# Editing a nanobody against a bacterial immunity protein

A leucine on a helix offers its oily side chain to the binder, with a charged aspartate one turn away. This site belongs to the target, an immunity protein from the Klebsiella/Raoultella group, and the binder is a nanobody. All structures and binding effects here are computed predictions, not experimental findings.

Target sequence: MSDIELERFKTMLREESIDDLLTALAYKMPLHRLDPLIIRGRTEHITNSELIESFDRLYKAGILMTGENGQVVKGPKWVEPEFVKTEKYFPHPR

Starting nanobody: EVQLVESGGGLVQAGGSLRLSCVASGITSSLYRGAWYRQPPGNERDWVATIIGSITQYADSVKGRFTVSRDNAKNTLYLQMNSLEPEDTATYYCWDGRNNIWGQGTLVTVSS

Structure prediction before any mutation:
């Protein structure tokens, strides 16, 4: 990952909502890797209620769900967050 | 100021069971974002189990044998370990995700 890409990734972790970050990332890695990543990326301490309520909202909305092996997977109503759709942090090169 | 103290480790024969406890102290501790890790002798610390709210996840090597749980009233995280194998021998650490702190560890030795 280039220095520019790393800085953009850190900015993404800092700036985007917890809901959008979990939607974009939680199905891609186990929670024991994701939680410390979010902690290190944000300038404000994320509270337990913020994290837990975000998962609860996303599960109830059908955006995320638990797979057969206990992993977080995309739910039937999963929708790509706007910052991913617009390639805000990682535009495709031309 | 949050402190984590693990207990319940010891020597057990293969096939046996142990229940580890991790007590969190401090007014803001809750272990809602808690995990267990283990460090086998001479090896790196490996992830074992995570509990965030009601979501639990387990390393493949312990699925079906280990269960993580939390007692909020006691600020305590548990790891129930069943069907222990010699490969489970390690120092077990609990981790509090809210404050990003570790306990001092409790040794589990599984003899064949």
């Amino acid at each position: 990952m280039s220095d520019i890409e790393l800085e953009r990734f850190k900015t993404m972790l800092r700036e985007e909502s917890i809901d959008d970050l979990l939607t974009a990332l939680a199905y891609k890695m186990p929670l024991h890797r994701l939680d410390p990543l979010i902690i290190r990326g944000r300038t404000e301490h994320i509270t337990n209620s913020e994290l837990i309520e975000s998962f609860d909202r996303l599960y109830k909305a059908g955006i995320l769900m638990t797979g057969e092996n206990g992993q977080v997977v995309k739910g039937p109503k999963w929708v790509e967050p706007e910052f991913v759709k617009t390639e805000k942090y990682f535009p495709h090169p031309r | 100021e949050v402190q984590l103290v693990e207990s319940g480790g010891g020597l057990v024969q293969a096939g046996g069971s142990l229940r580890l406890s991790c007590v969190a102290s401090g007014i803001t501790s809750s272990l809602y974002r808690g995990a267990w890790y283990r460090q086998p002798p001479g090896n790196e610390r490996d992830w074992v189990a995570t509990i965030i709210g009601s979501i639990t996840q387990y390393a493949d090597s312990v699925k079906g044998r280990f269960t993580v749980s939390r007692d909020n009233a006691k600020n305590t995280l548990y790891l129930q370990m069943n069907s222990l194998e010699p490969e489970d021998t390690a120092t077990y650490y609990c981790w509090d995700g809210r404050n990003n702190i570790w306990g001092q560890g409790t040794l589990v030795t599984v003899s064949s």

Numbering runs sequentially along each chain, without an antibody scheme. Of the nanobody's binding loops, CDR2 initially covers that leucine, target L31, while CDR1 supplies R33 for a salt bridge to target D35, and CDR3 touches target P36, T47 and N48. Each candidate is made from and compared with the working design, the best so far. Residues belong to the binder unless marked as the target's.

## 1. T56S

Problem: Is binding preserved, improved or reduced following T56S in CDR2?

Solution: Preserved, the model predicts. Threonine and serine both only graze target G70, so the lost methyl group seems dispensable. The working design stands.

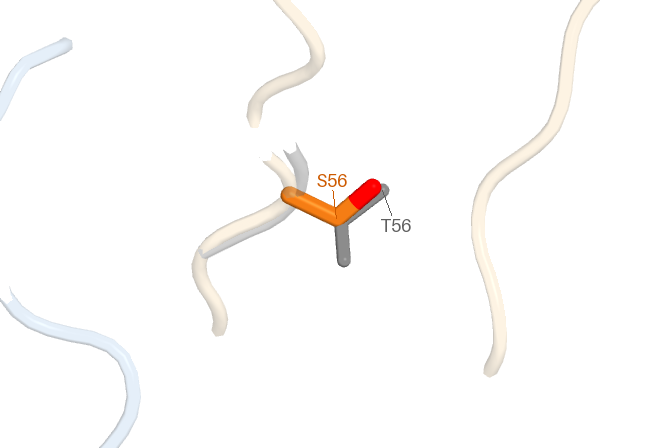
T56S, with the old side chain gray, the new one orange and no target residue (blue elsewhere) near enough to draw. These views use one predicted model apiece and draw its polar contacts as dashes; the description keeps to bonds found in a majority of the models.

## 2. I52F

Problem: If I introduce I52F in CDR2, does binding go down?

Solution: No, predicted binding holds steady. The ring keeps contact with target L31, D35 and L51 and adds target I52 and F55. Losses elsewhere, including R33's hydrogen bond to the target I46 backbone, may offset this. The edit is not kept.

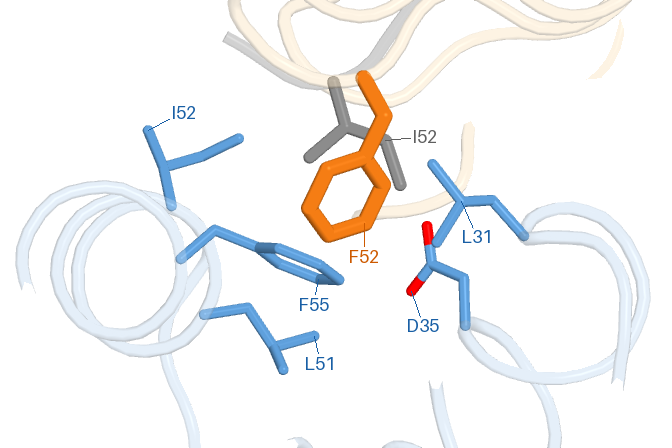
I52F with target L31, D35, L51, I52 and F55.

## 3. T50V

Problem: Should the T50V candidate bind worse than the working design?

Solution: Yes, it is predicted to bind far worse. T50 in CDR2 lightly touches target L31 and H32, and the valine version cannot be placed reliably. Valine is similar in size, which suggests that the hydroxyl matters.

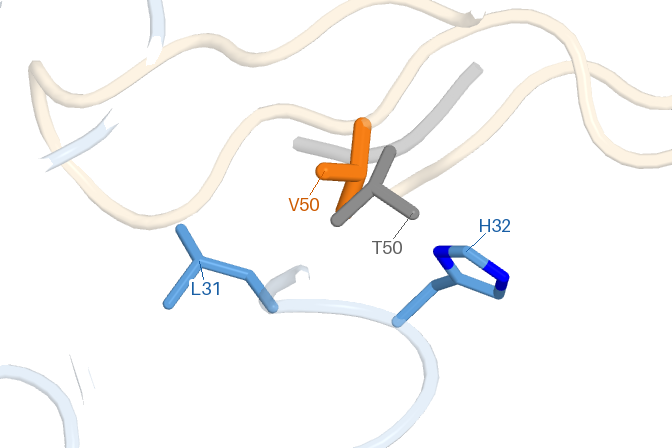
T50V with target L31 and H32.

## 4. G53H

Problem: Is G53H in CDR2 a favourable change for binding?

Solution: No, it is modelled as strongly unfavourable. Glycine brushes target I52, whereas histidine leaves no dependable binding arrangement. The ring may crowd the site or disturb the loop.

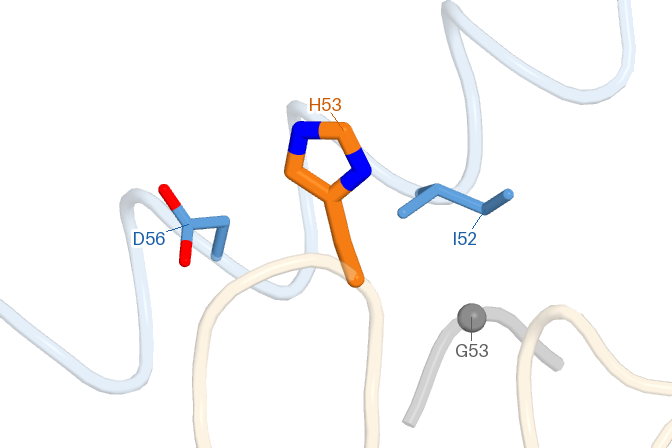
G53H with target I52 and D56.

## 5. G34A and I52L

Problem: Do G34A and I52L together preserve, improve or reduce binding?

Solution: They improve predicted binding, and both enter the working design. L52 keeps target L31 and L51 and trades charged target D35 for target I52 and F55, plausibly better company for a hydrophobic side chain. Position 34 in CDR1 has no lasting target contact either way, but could act indirectly, so neither edit earns sole credit.

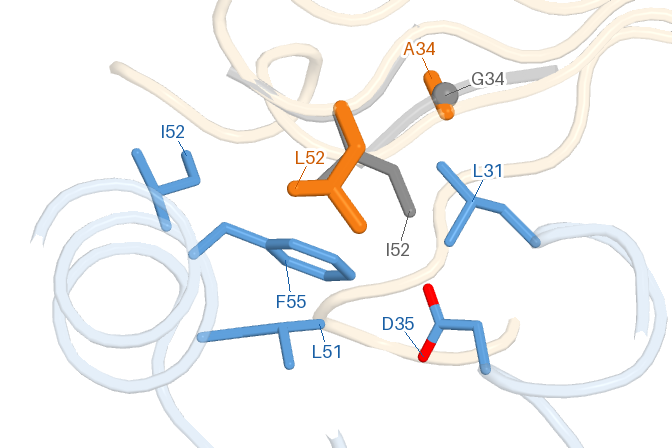
I52L and G34A with target L31, D35, L51, I52 and F55.

## 6. T50D

Problem: If I introduce T50D, does binding drop?

Solution: Yes, predicted binding drops sharply. Threonine's light touch on target L31 and H32 gives way to an uncertain placement. Burying a charge beside leucine may be costly.

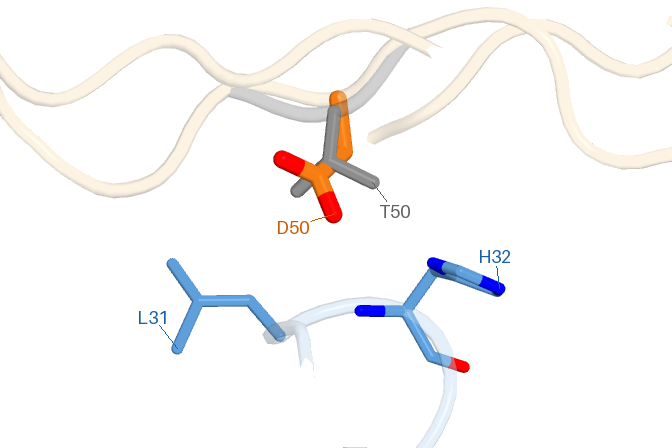
T50D laid onto the earlier pose, with target L31 and H32.

## 7. S29T and S30N

Problem: Should a candidate with S29T and S30N in CDR1 bind worse?

Solution: No, about the same binding is expected. Position 29 loses its backbone hydrogen bond to target N48, while N30 forms a hydrogen bond to that residue, apparently an even trade. Neither edit is kept.

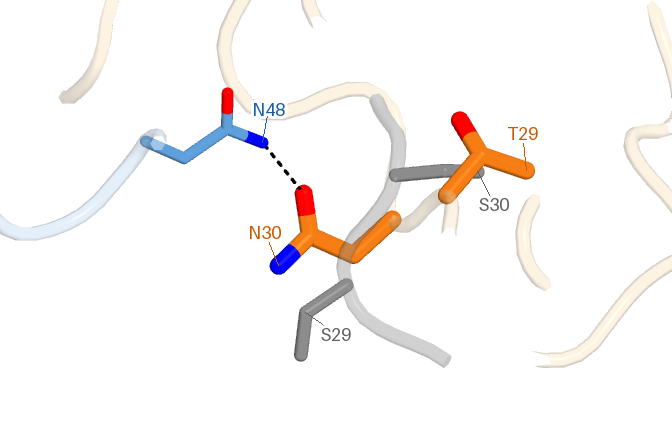
S30N and S29T with target N48.

## 8. T56L

Problem: Would T56L be favourable for binding?

Solution: It is predicted to be neutral and is set aside. Like threonine, leucine merely skims target G70, so its extra bulk finds no new partner.

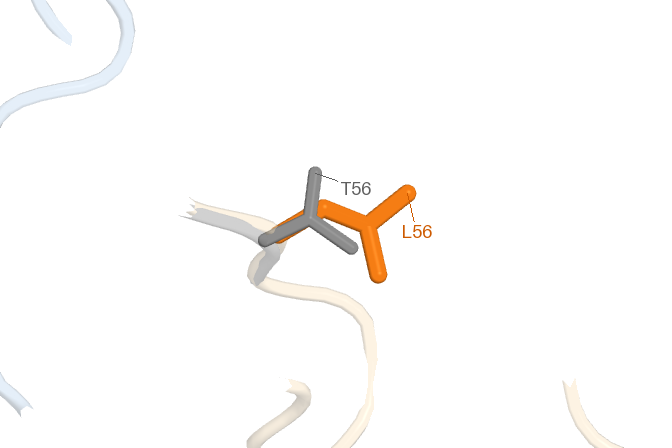
T56L, with no target residue close enough to draw.

## 9. Y32L, R33Y and L52T

Problem: Is binding preserved, improved or reduced following Y32L, R33Y and L52T?

Solution: Reduced, in the prediction, and the nanobody sits differently. Position 33 gives up its salt bridge to target D35, instead meeting target L31 and V72 and hydrogen bonding to the target G70 backbone. L32 adds target L51, while T52 loses target L31, L51 and I52 and lies against target F55 and Y59. No single edit can be blamed.

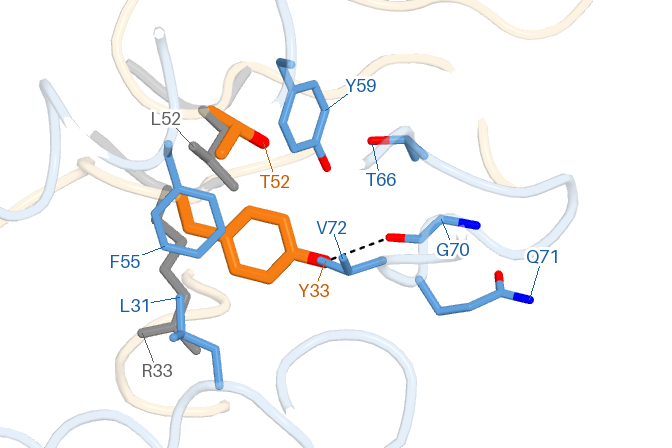
R33Y and L52T, the old binder laid onto the new pose, with target residues including L31, F55, Y59, G70 and V72.

## 10. Q57N

Problem: Does binding go down if I make Q57N in CDR2?

Solution: Yes, computed binding falls steeply. Q57 hydrogen bonds to the backbones of target L31 and G70, and the candidate finds no convincing fit. Asparagine, one carbon shorter, may not span that gap in this arrangement.

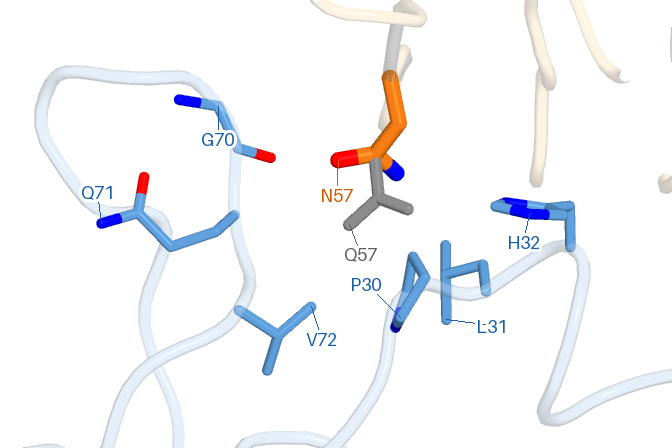
Q57N laid onto the earlier pose, with target residues including P30, L31 and G70.

## 11. Y32R

Problem: Should the Y32R candidate bind worse than the working design?

Solution: No, it is predicted to bind better and becomes the working design. Both side chains rest on target I52, and neighbouring R33 gains contact with target I39. These small differences do not clearly explain the gain.

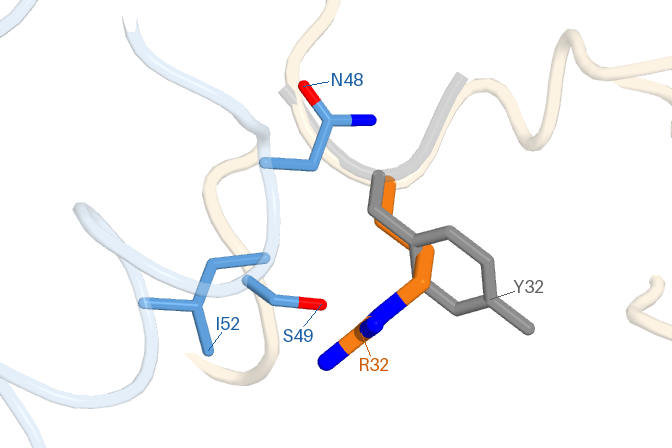
Y32R with target N48, S49 and I52.

## 12. R33F

Problem: Is R33F a favourable edit?

Solution: No, it is predicted to be highly unfavourable. The salt bridge to target D35 and the hydrogen bond to the target I46 backbone vanish. The nanobody shifts, leaving F33 only grazing target L31 and I52. A ring with no polar group seems a poor partner for the aspartate.

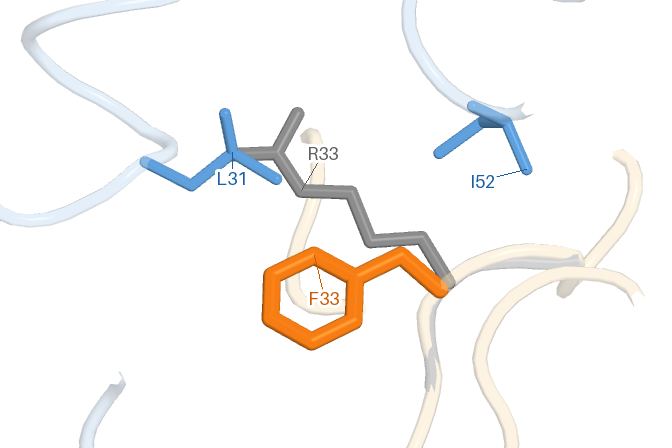
R33F, the old binder laid onto the new pose, with target L31 and I52.

## 13. N99I

Problem: Does N99I in CDR3 preserve, improve or reduce binding?

Solution: Modelled binding is preserved. N99 has no regular partner, and I99 just reaches target H45, to which R98 loses a hydrogen bond. The working design stays.

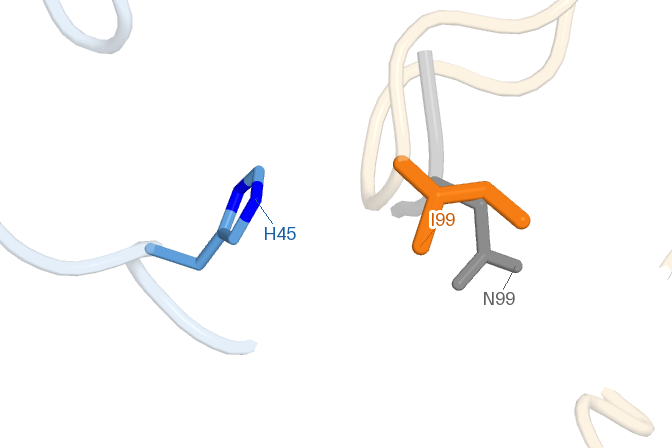
N99I with target H45.

## 14. R33K and G53F

Problem: If I introduce R33K and G53F, does binding go down?

Solution: Yes, it is predicted to drop. Lysine keeps the salt bridge to target D35 but loses target I39, I46 and L51. F53 spreads across target I52, F55, D56 and Y59, while L52 loses target L31, L51 and I52. The ring may displace its neighbour, though the two edits cannot be separated.

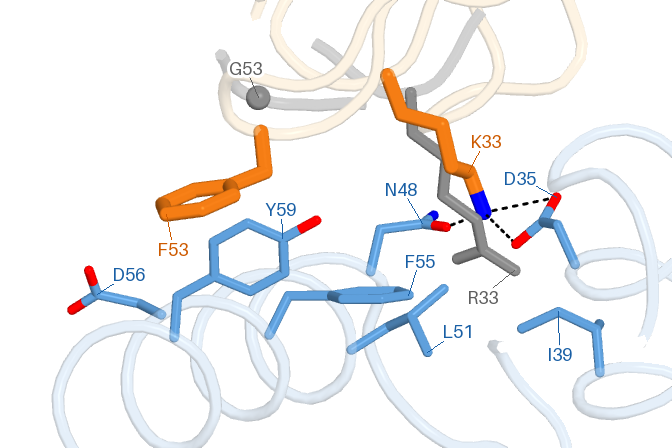
R33K and G53F with target residues including D35, N48, F55, D56 and Y59.

## 15. S30H and Q57W

Problem: Should a candidate carrying S30H and Q57W bind worse?

Solution: Yes, far worse binding is expected. S30 hydrogen bonds to target N48, and Q57 to the backbones of target L31 and G70. With both replaced, no trustworthy complex emerges, and either bulky ring could be responsible.

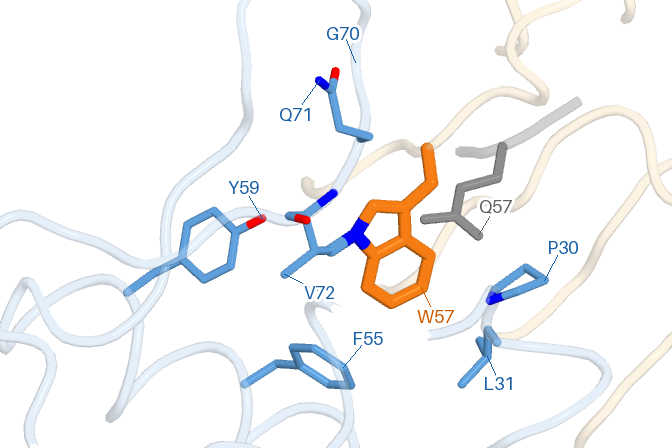
Q57W with target residues including P30, L31 and G70.

## 16. R32Y and L52M

Problem: Are R32Y and L52M together favourable for binding?

Solution: No, the prediction is unfavourable. Y32 makes less contact with target I52 than arginine does, and M52 exchanges target L51 and I52 for target D35. Hydrogen bonds from Q57 to target G70 and from R98 to target H45 also disappear. Either edit may loosen the fit.

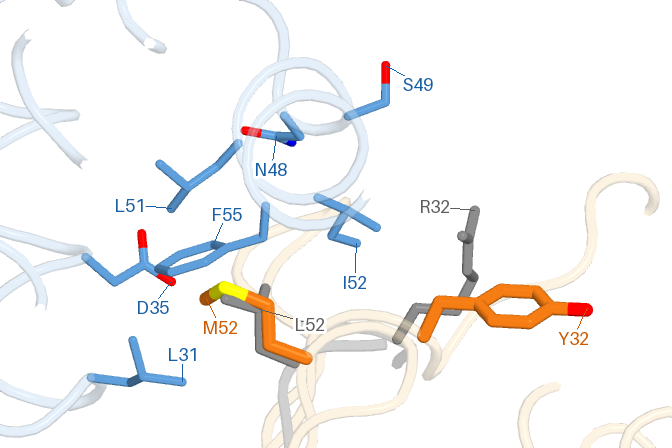
L52M and R32Y with target residues including L31, D35, L51, I52 and F55.

## 17. R33Y

Problem: Is binding preserved, improved or reduced following R33Y alone?

Solution: Improved, the model predicts, and the edit is carried forward. Tyrosine replaces the salt bridge to target D35 with a hydrogen bond and leans on target I52. The contrast with phenylalanine points to the hydroxyl, which does not engage target D35 in candidate 9. As the nanobody shifts, R32 forms a salt bridge with target D56, T50 meets target L31 and S54 hydrogen bonds to target T66, although L52 loses target L51 and I52.

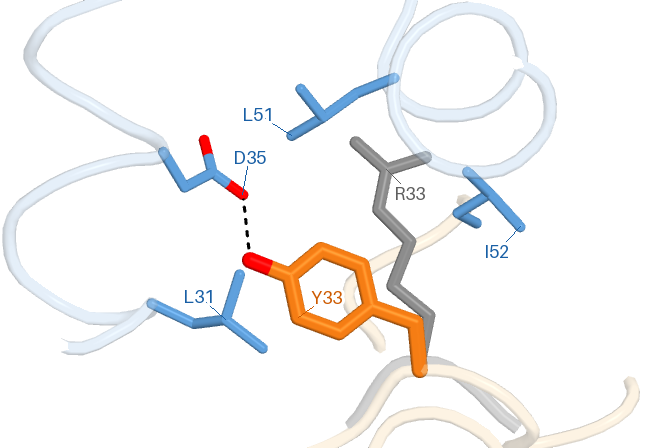
R33Y, the old binder laid onto the new pose, with target L31, D35, L51 and I52.

## 18. R32Y, Q57N and R98Q

Problem: If I combine R32Y, Q57N and R98Q, does binding go down?

Solution: No, predicted binding goes up, and all three are kept. Y32 trades the salt bridge with target D56 for contact with target I52. Q98 in CDR3 retains target I52 and adds a hydrogen bond to target S49. N57 keeps target P30 and the hydrogen bond to the target L31 backbone, so the shifted arrangement may accommodate the shorter side chain, unlike that of candidate 10. Individual contributions remain unknown.

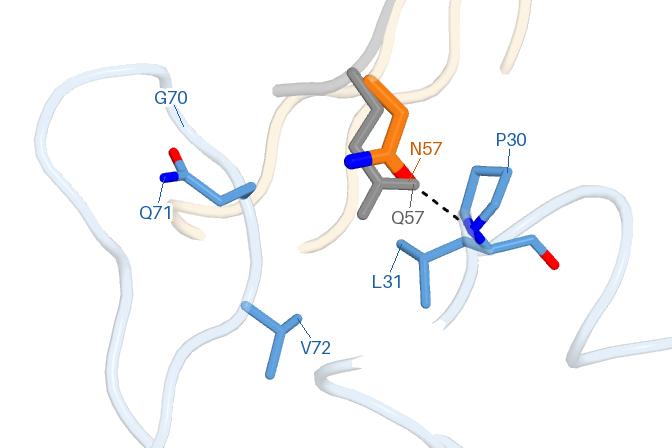
Q57N with target P30, L31, G70, Q71 and V72.

## 19. S54L and T56Y

Problem: Should the candidate with S54L and T56Y bind worse than the working design?

Solution: Yes, far worse by prediction. Leucine cannot make serine's hydrogen bond to target T66. Y56 keeps the backbone pairing with target G70 and adds contacts to target N69 and G70. The lost hydroxyl at 54 is a plausible cause, but is not isolated.

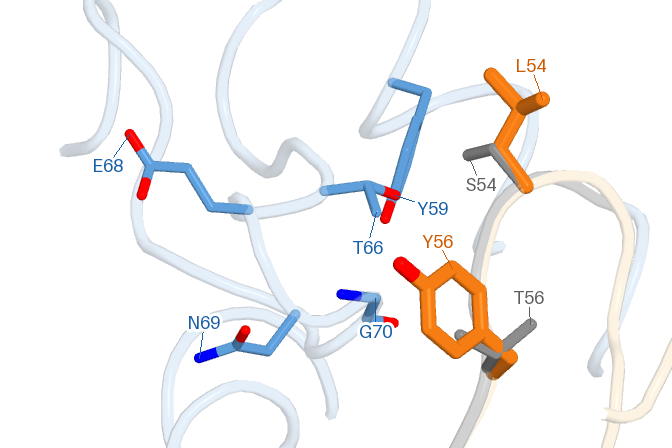
T56Y and S54L with target Y59, T66, E68, N69 and G70.

## What this target wants

Candidate 18 is the best design, predicted to bind far better than the start through a confidently modelled interface. It carries R33Y, G34A, I52L, Q57N and R98Q.

Final sequence: EVQLVESGGGLVQAGGSLRLSCVASGITSSLYYAAWYRQPPGNERDWVATILGSITNYADSVKGRFTVSRDNAKNTLYLQMNSLEPEDTATYYCWDGQNNIWGQGTLVTVSS

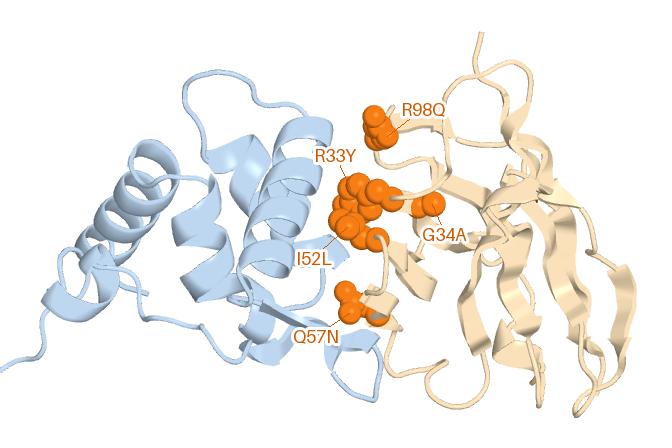
The final complex, target pale blue and binder pale orange, with side chains that differ from the start as orange spheres.

The predictions favour a hydrophobic centre, with L52 and I55 covering target L31 and F55. Beside it, Y32 rests on target I52 and framework W47 on target H32. Position 33 needs a polar partner for target D35, and tyrosine does best when it reaches that residue.

Around this centre they favour modest polar side chains: S54 for target T66, Q98 for target S49, and an amide at 57 for the target L31 backbone, its best length apparently depending on how the nanobody sits. Position 56 bonds to target G70 through its backbone.

The predictions argue against valine or aspartate at 50, phenylalanine at 33 and histidine at 53. Bulky replacements at 54 and 57 are also suspect, though seen only alongside other edits. Extra contact is no sure gain when it costs existing packing or hydrogen bonds.